# Mutations in a nanobody directed at the ADF-H domain of twinfilin-2

The nanobody was modelled over a helix and neighbouring loops of an ADF-H domain from zebrafish (Danio rerio) twinfilin-2, a surface where exposed leucines and prolines lie beside charged side chains.

Target sequence: LVLVVTEELREFLARARNGTGRLIQVLIRDEQLVLGAYREPRHSWDKDYDPVLLPLLDPLEPCYILYRLDSKNAQGYEWLFISWSPDQSPVRQKMLYAATRATVKKEFGGGHVKDEMFGTVEEDICLQGYLRHIT

Starting nanobody: EVQLVESGGGLVQAGGSLRLSCAASGFTVSDYNMYWYRQAPGKQRVVVASIKSDGRIQYSNSVKGRFTISRDNAKNTVYLQMNSLKPEDTAVYYCARLDLDDYRLSYHWGQGTQVTVSS

Co-folded model of the target and the binder:
């Protein structure tokens, strides 16, 4: 039930949570947590949001997204932890992502996570979806 | 300039098979994530299968084990082999290419091909 974090991912997350990257995608492949996409910022967090996040979403594959806001707390930059779980994806994958969410948050560091979101359709987790979530 | 043309639909009895083709022009299919969607009467269009640019393949739960997506790069064509067809597979089937225009997910769609499965 608890998936193993690869050394590559663990080391990357330790660096990235204190870095200036915009987005980290985390995937489950062969029952292991692995790094997916990584994206640098181009503009402010709100202008980057849809152009950087939405192209990474697939209607048949779940993923995790760690998205850096420009704001900070005592731990450094604040991040959103987004779980993408589209309805048509394989049940086994949906189960693995649901069961593994806490491990990813722990490995990244919960103190860096300002908020968590879950979505099955783009509208749940796009910029407008996030803005609705925080009102 | 980008075109997707589906063919191979028709009427088939339950338990039968059909092979759909999606001929692409204006782009190379292996450079894109390619999808089959279907739309049953009165319902929303839903994804059934994908073949990614890197070769990874996924199926929706409703068709897993019965449908097979493939592509022929020499013919620039994506296929959907549909076996063990059921009346609930009756739908218009669409081939789609994922476009990354601006900052939203969008798809370029074909015209669709009708599949009707009789009981």
């Amino acid at each position: 039930l608890v998936l193993v974090v690869t050394e590559e991912l663990r080391e990357f997350l330790a660096r990235a949570r204190n870095g200036t990257g915009r987005l980290i995608q985390v995937l489950i492949r062969d029952e292991q947590l692995v790094l997916g996409a990584y994206r640098e910022p181009r503009h402010s967090w709100d202008k980057d949001y849809d152009p950087v996040l939405l192209p990474l979403l697939d209607p048949l594959e779940p993923c995790y997204i760690l998205y850096r806001l420009d704001s900070k707390n005592a731990q450094g930059y604040e991040w959103l932890f987004i779980s993408w779980s589209p309805d048509q994806s394989p049940v086994r994958q949906k189960m693995l992502y649901a069961a593994t969410r806490a491990t990813v948050k722990k490995e990244f560091g919960g103190g860096h996570v300002k908020d968590e979101m879950f979505g099955t359709v783009e509208e749940d987790i796009c910029l407008q979806g996030y803005l609705r979530h925080i009102t | 300039e980008v075109q997707l043309v589906e063919s191979g639909g028709g009427l088939v009895q339950a338990g039968g098979s059909l092979r759909l083709s999606c001929a692409a022009s204006g782009f190379t299919v292996s450079d894109y994530n390619m999808y089959w969607y279907r739309q049953a009467p009165g319902k929303q269009r839903v994804v059934v299968a994908s073949i990614k640019s890197d070769g990874r393949i996924q199926y929706s739960n409703s068709v897993k084990g019965r449908f097979t997506i493939s592509r022929d790069n020499a013919k620039n064509t994506v296929y959907l082999q549909m076996n063990s067809l059921k009346p609930e597979d009756t739908a218009v089937y669409y081939c789609a290419r994922l476009d990354l225009d601006d900052y939203r997910l969008s798809y370029h769609w074909g015209q669709g091909t009708q599949v009707t499965v009789s009981s």

All structures and effects on binding were computed, not measured. Residues are numbered sequentially along each chain, not by an antibody scheme. Mutations were made only in the binder, and each variant was compared with its parent, the best design at that point.

## Y35V and Y103I

This variant combined Y to V at position 35 (CDR1) with Y to I at position 103 (CDR3). Y35 had hydrogen-bonded to target D58 and rested against P59, while Y103 lay on target P51. Compared with the parent, the variant showed a large loss of predicted affinity and was discarded. It could not be placed reliably, suggesting that at least one tyrosine helped anchor the binder.

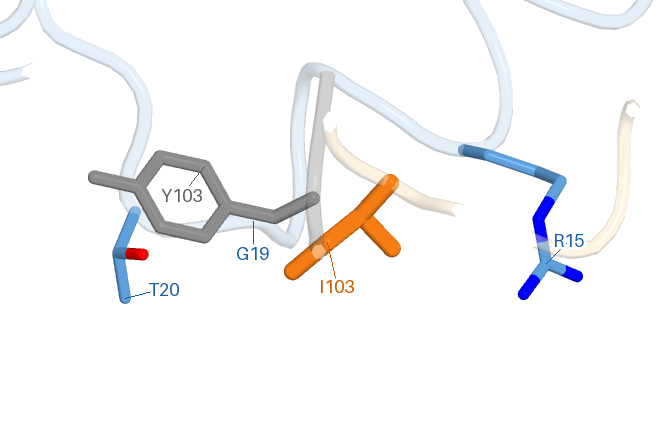
Y103I near target R15, G19 and T20, with the parent overlaid on the new pose (old side chain gray, new orange, target residues blue). Dashes in these pictures mark polar contacts in a single prediction; the description keeps to bonds found in a majority of the models.

## R56Y

The mutation R to Y at position 56 (CDR2) replaced an arginine that paired with target E61 but sat near the positive target R29. According to the prediction, the variant bound better, and it became the parent. Y56 lay against both residues, and binder D54 gained a salt bridge to R29. Exchanging repulsion for ring packing probably helped, although binder K52 now approached R29.

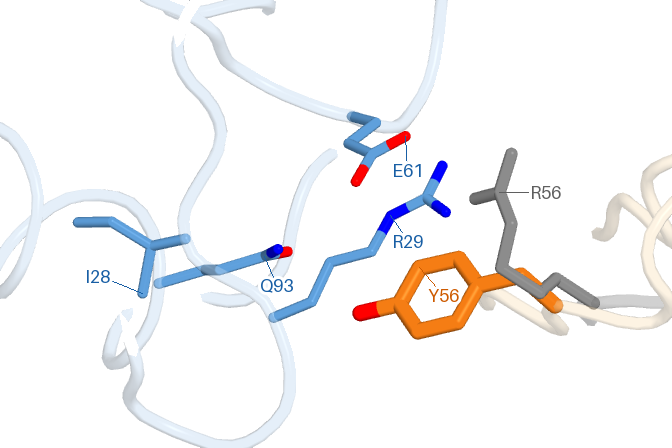
R56Y with target I28, R29, E61 and Q93.

## Q58Y, Y59F and Y103F

CDR2 received Q to Y at position 58 and Y to F at position 59, alongside Y to F at position 103. Q58 had hydrogen-bonded to target Q93 and the L60 backbone, whereas both tyrosines only grazed the target. Predicted affinity fell sharply, and the parent was kept. No dependable pose emerged; crowding at position 58 was one possible cause.

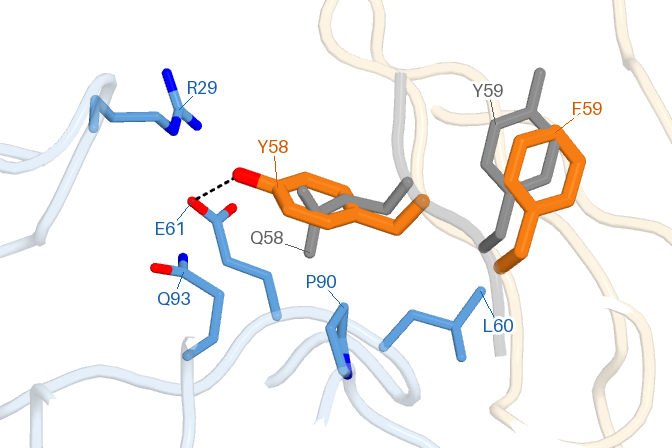
Q58Y and Y59F with target R29, L60, E61, P90 and Q93.

## L98R, S106T and Y107W

CDR3 received L to R at position 98, S to T at position 106 and Y to W at position 107. Y107 had brushed target P59, and the others lacked persistent contacts. This binder showed a large gain in predicted affinity and was carried forward. R98 hydrogen-bonded to the target backbone at L54 and L57 and paired with E122, while W107 covered P59 and T106 remained uninvolved. Either the polar bonds or the broader ring against proline could explain the gain.

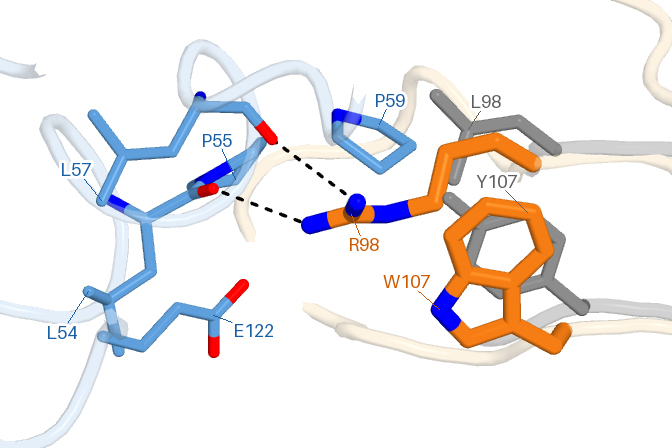
L98R and Y107W with target L54, P55, L57, P59 and E122.

## D101S and D102P

The CDR3 mutations were D to S at position 101 and D to P at position 102. D101 had no regular partner, and D102 skimmed target R42 and P51. The variant was predicted to bind slightly better and became the parent. P102 sat against target R39 and V52, while binder Y103 reached target H43 and hydrogen-bonded to D48 and the K47 backbone. The less acidic loop may have settled closer to the helix.

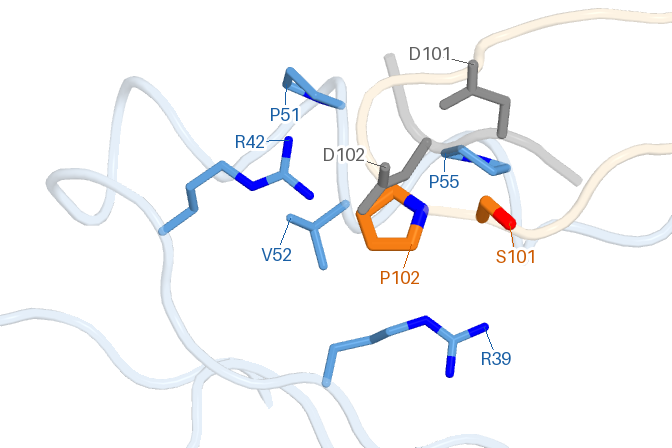
D101S and D102P with target R39, R42, P51, V52 and P55.

## L100Y

The mutation L to Y at position 100 (CDR3) replaced a leucine that touched target L56 and bonded through its backbone to R39. Computed affinity held, and the parent was retained. Y100 only grazed target P55, and neighbouring CDR3 contacts were lost. A new backbone hydrogen bond between framework N61 and target Q88 may have compensated.

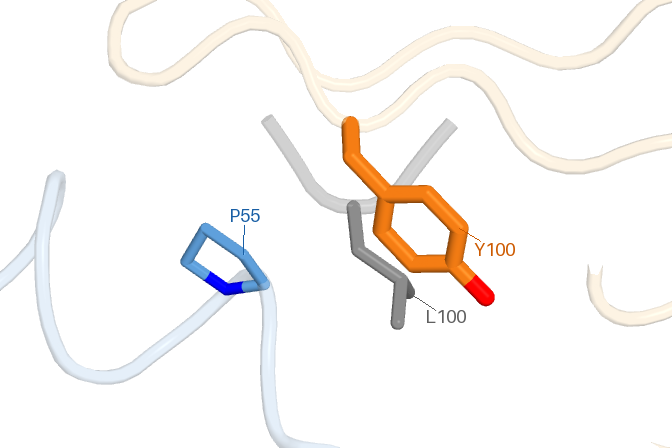
L100Y with target P55, the parent overlaid on the new pose.

## Q58S and R98I

This variant paired Q to S at position 58 with R to I at position 98. Q58 had contacted target L60, E61 and Q93, and R98 had bonded to the target backbone at L54, P55 and L57. The binder showed essentially no change in predicted affinity and was not adopted. S58 kept only L60, and I98 disengaged. Either the arginine's bonds were dispensable or a smaller residue 58 offset their loss.

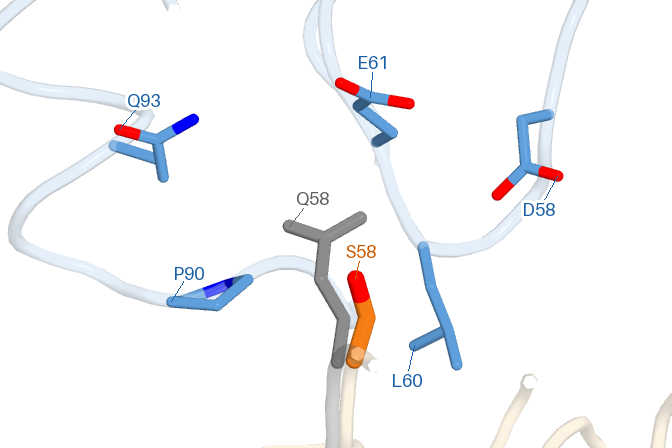
Q58S with target D58, L60, E61, P90 and Q93.

## P102E and L105S

In CDR3, P to E at position 102 accompanied L to S at position 105. P102 had rested on target R39 and V52, and L105 on target L54. The variant was predicted to bind worse than the parent and was dropped. Both new residues made only glancing contacts, and binder Y103 lost its packing against target R42 and H43. Two polar replacements together may have loosened the loop.

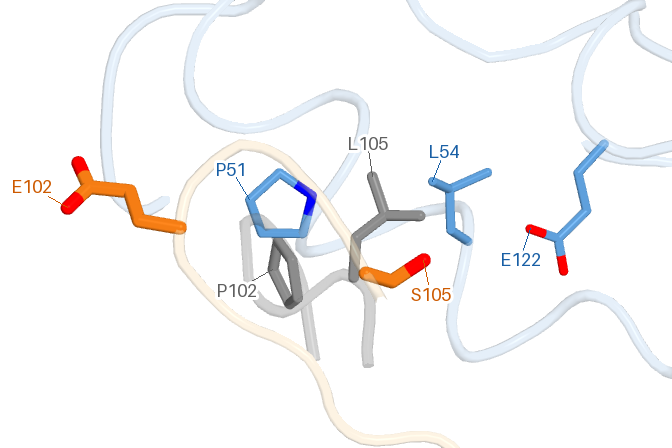
P102E and L105S with target P51, L54 and E122, the parent overlaid on the new pose.

## Y35Q and Y103W

The mutations were Y to Q at position 35 and Y to W at position 103. Y35 had engaged target D58 and P59, and Y103 target R42, H43, K47, D48 and P51. Modelled affinity held, and the parent stayed. Q35 preserved the hydrogen bond to D58 and W103 occupied the tyrosine's site, so each apparently supplied much of the original chemistry.

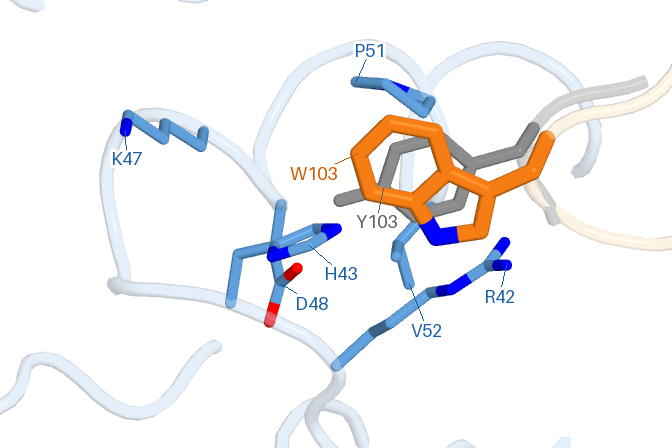
Y103W with target R42, H43, K47, D48, P51 and V52.

## Q58N and L105V

Here Q to N at position 58 joined L to V at position 105. Q58 had contacted target L60, E61 and Q93, and L105 had touched target L54. The binder showed a gain in predicted affinity and became the parent. N58 retained only L60, and V105 had no lasting partner, so the contacts did not explain the gain.

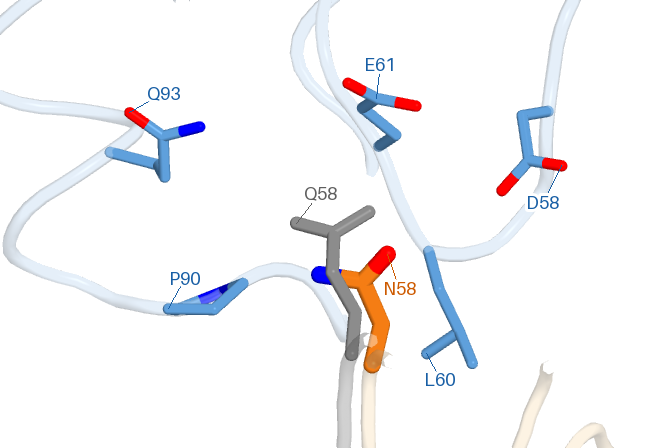
Q58N with target D58, L60, E61, P90 and Q93.

## P102G

The mutation P to G at position 102 removed the ring lying against target R39 and V52. According to the prediction, the variant bound much like the parent, which was kept. G102 made no stable contact and binder L100 lost its partners, while V105 met target P55. The proline's packing therefore seemed to contribute little.

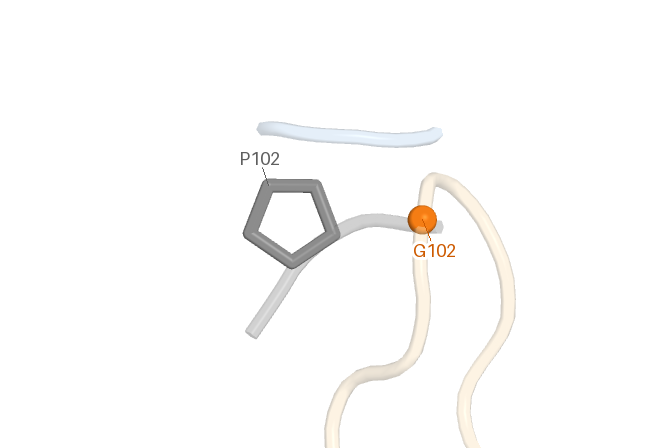
P102G with the parent overlaid on the new pose and no target residue near enough to draw.

## N58T, S101T and P102E

This variant carried N to T at position 58, S to T at position 101 and P to E at position 102. N58 had touched target L60, S101 had grazed P55, and P102 had met R39 and V52. Expected affinity held, leaving the parent in place. T58 added target P90 and E102 formed a salt bridge with target R42, perhaps balancing hydrogen bonds lost by binder R98 and L100.

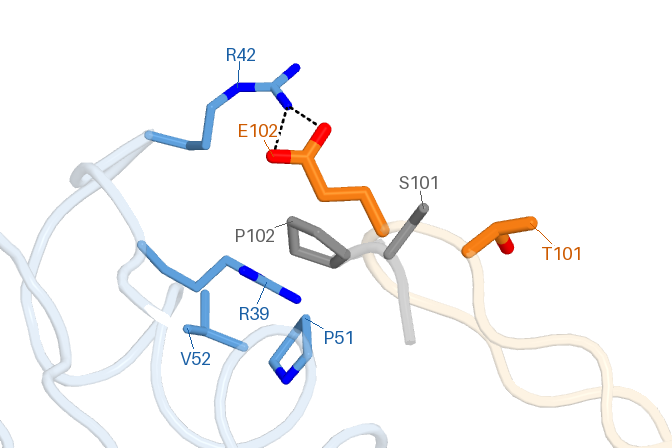
S101T and P102E with target R39, R42, P51 and V52.

## Y56K

The mutation Y to K at position 56 replaced a ring that lay against target R29 and E61 and hydrogen-bonded to Q93. The binder showed a large loss of predicted affinity and was rejected. K56 placed a positive charge beside R29, and binder D54 lost its salt bridge there. As with the original arginine, repulsion was the likely penalty.

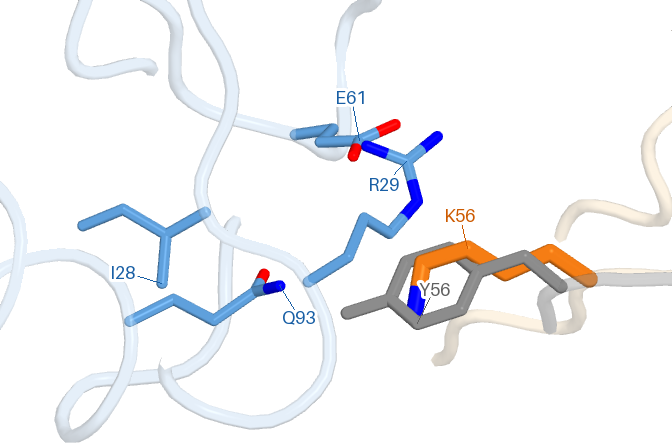
Y56K with target I28, R29, E61 and Q93.

## K52Y and N58Y

CDR2 received K to Y at position 52 and N to Y at position 58. K52 had formed salt bridges with target D58 and E61, and binder N58 had touched target L60. The variant was predicted to bind far worse and was set aside. Its placement was uncertain; lost charge pairing, excess bulk or both may have been responsible.

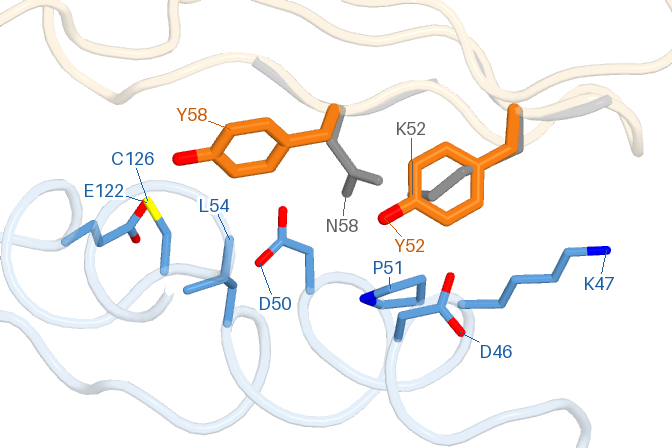
K52Y and N58Y near target D46, K47, D50, P51, L54, E122 and C126, the parent overlaid on the new pose.

## N33I

The mutation N to I at position 33 (CDR1) altered a residue without consistent target contacts. Computed affinity decreased, and the parent was kept. I33 brushed target P55, L56 and D58, and the binder shifted. This movement probably mattered: despite new hydrogen bonds elsewhere, binder Y35 lost target D58 and binder D54 lost its salt bridge to target R29.

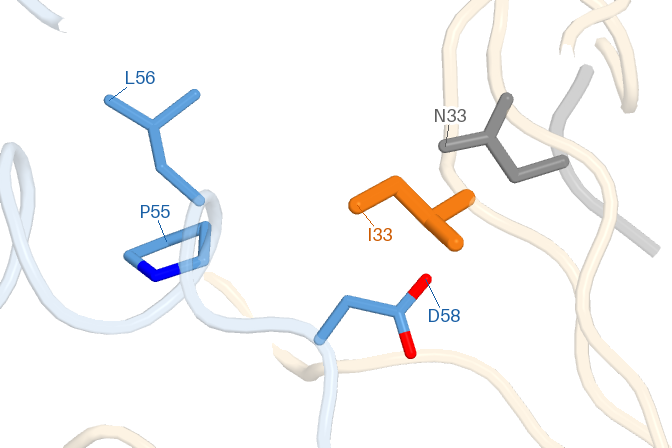
N33I with target P55, L56 and D58.

## D54V, R98Q and L100I

The mutations were D to V at position 54 (CDR2), R to Q at position 98 and L to I at position 100. D54 had paired with target R29, R98 had bonded to the backbone around target P55, and L100 had contacted target R39 and L56. Predicted affinity dropped steeply, and the parent was retained. No reliable complex was obtained. Because positions 98 and 100 had tolerated other replacements, losing D54 was a plausible but unisolated cause.

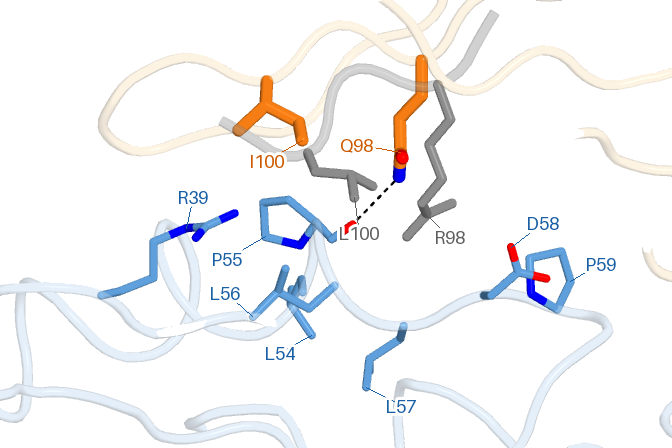
R98Q and L100I with target R39 and L54 through P59.

## The resulting design

The best design was the variant that added Q58N and L105V to the inherited R56Y, L98R, D101S, D102P, S106T and Y107W. It was predicted to bind far better than the starting nanobody, with a confidently modelled interface.

Final nanobody: EVQLVESGGGLVQAGGSLRLSCAASGFTVSDYNMYWYRQAPGKQRVVVASIKSDGYINYSNSVKGRFTISRDNAKNTVYLQMNSLKPEDTAVYYCARRDLSPYRVTWHWGQGTQVTVSS

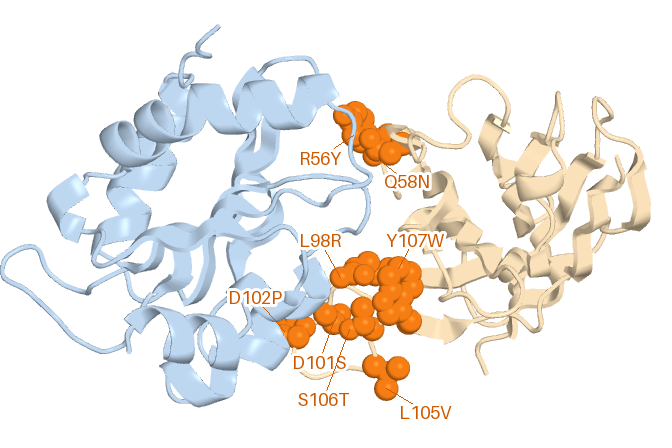
The final complex, with the target pale blue, the binder pale orange and the mutated side chains as orange spheres.

Against the target's charged patch, the predictions favored binder K52 paired with D58 and E61, an acidic residue 54 facing R29, and tyrosine at position 56. They also favored a hydrogen-bonding residue 35 directed at target D58 and a compact residue 58 beside target L60. In CDR3, the preferred designs placed aromatic residues at position 103, among target R42, H43 and P51, and at position 107, over target P59. Binder R98 bonded to the target backbone without proving essential, and positions 100 and 102 were tolerant.

The predictions disfavored positive charge at position 56 and isoleucine at position 33. On the weaker evidence of combined mutations, they also argued against tyrosine at position 58, serine at position 105, removing K52 or D54, and making positions 35 and 103 both aliphatic.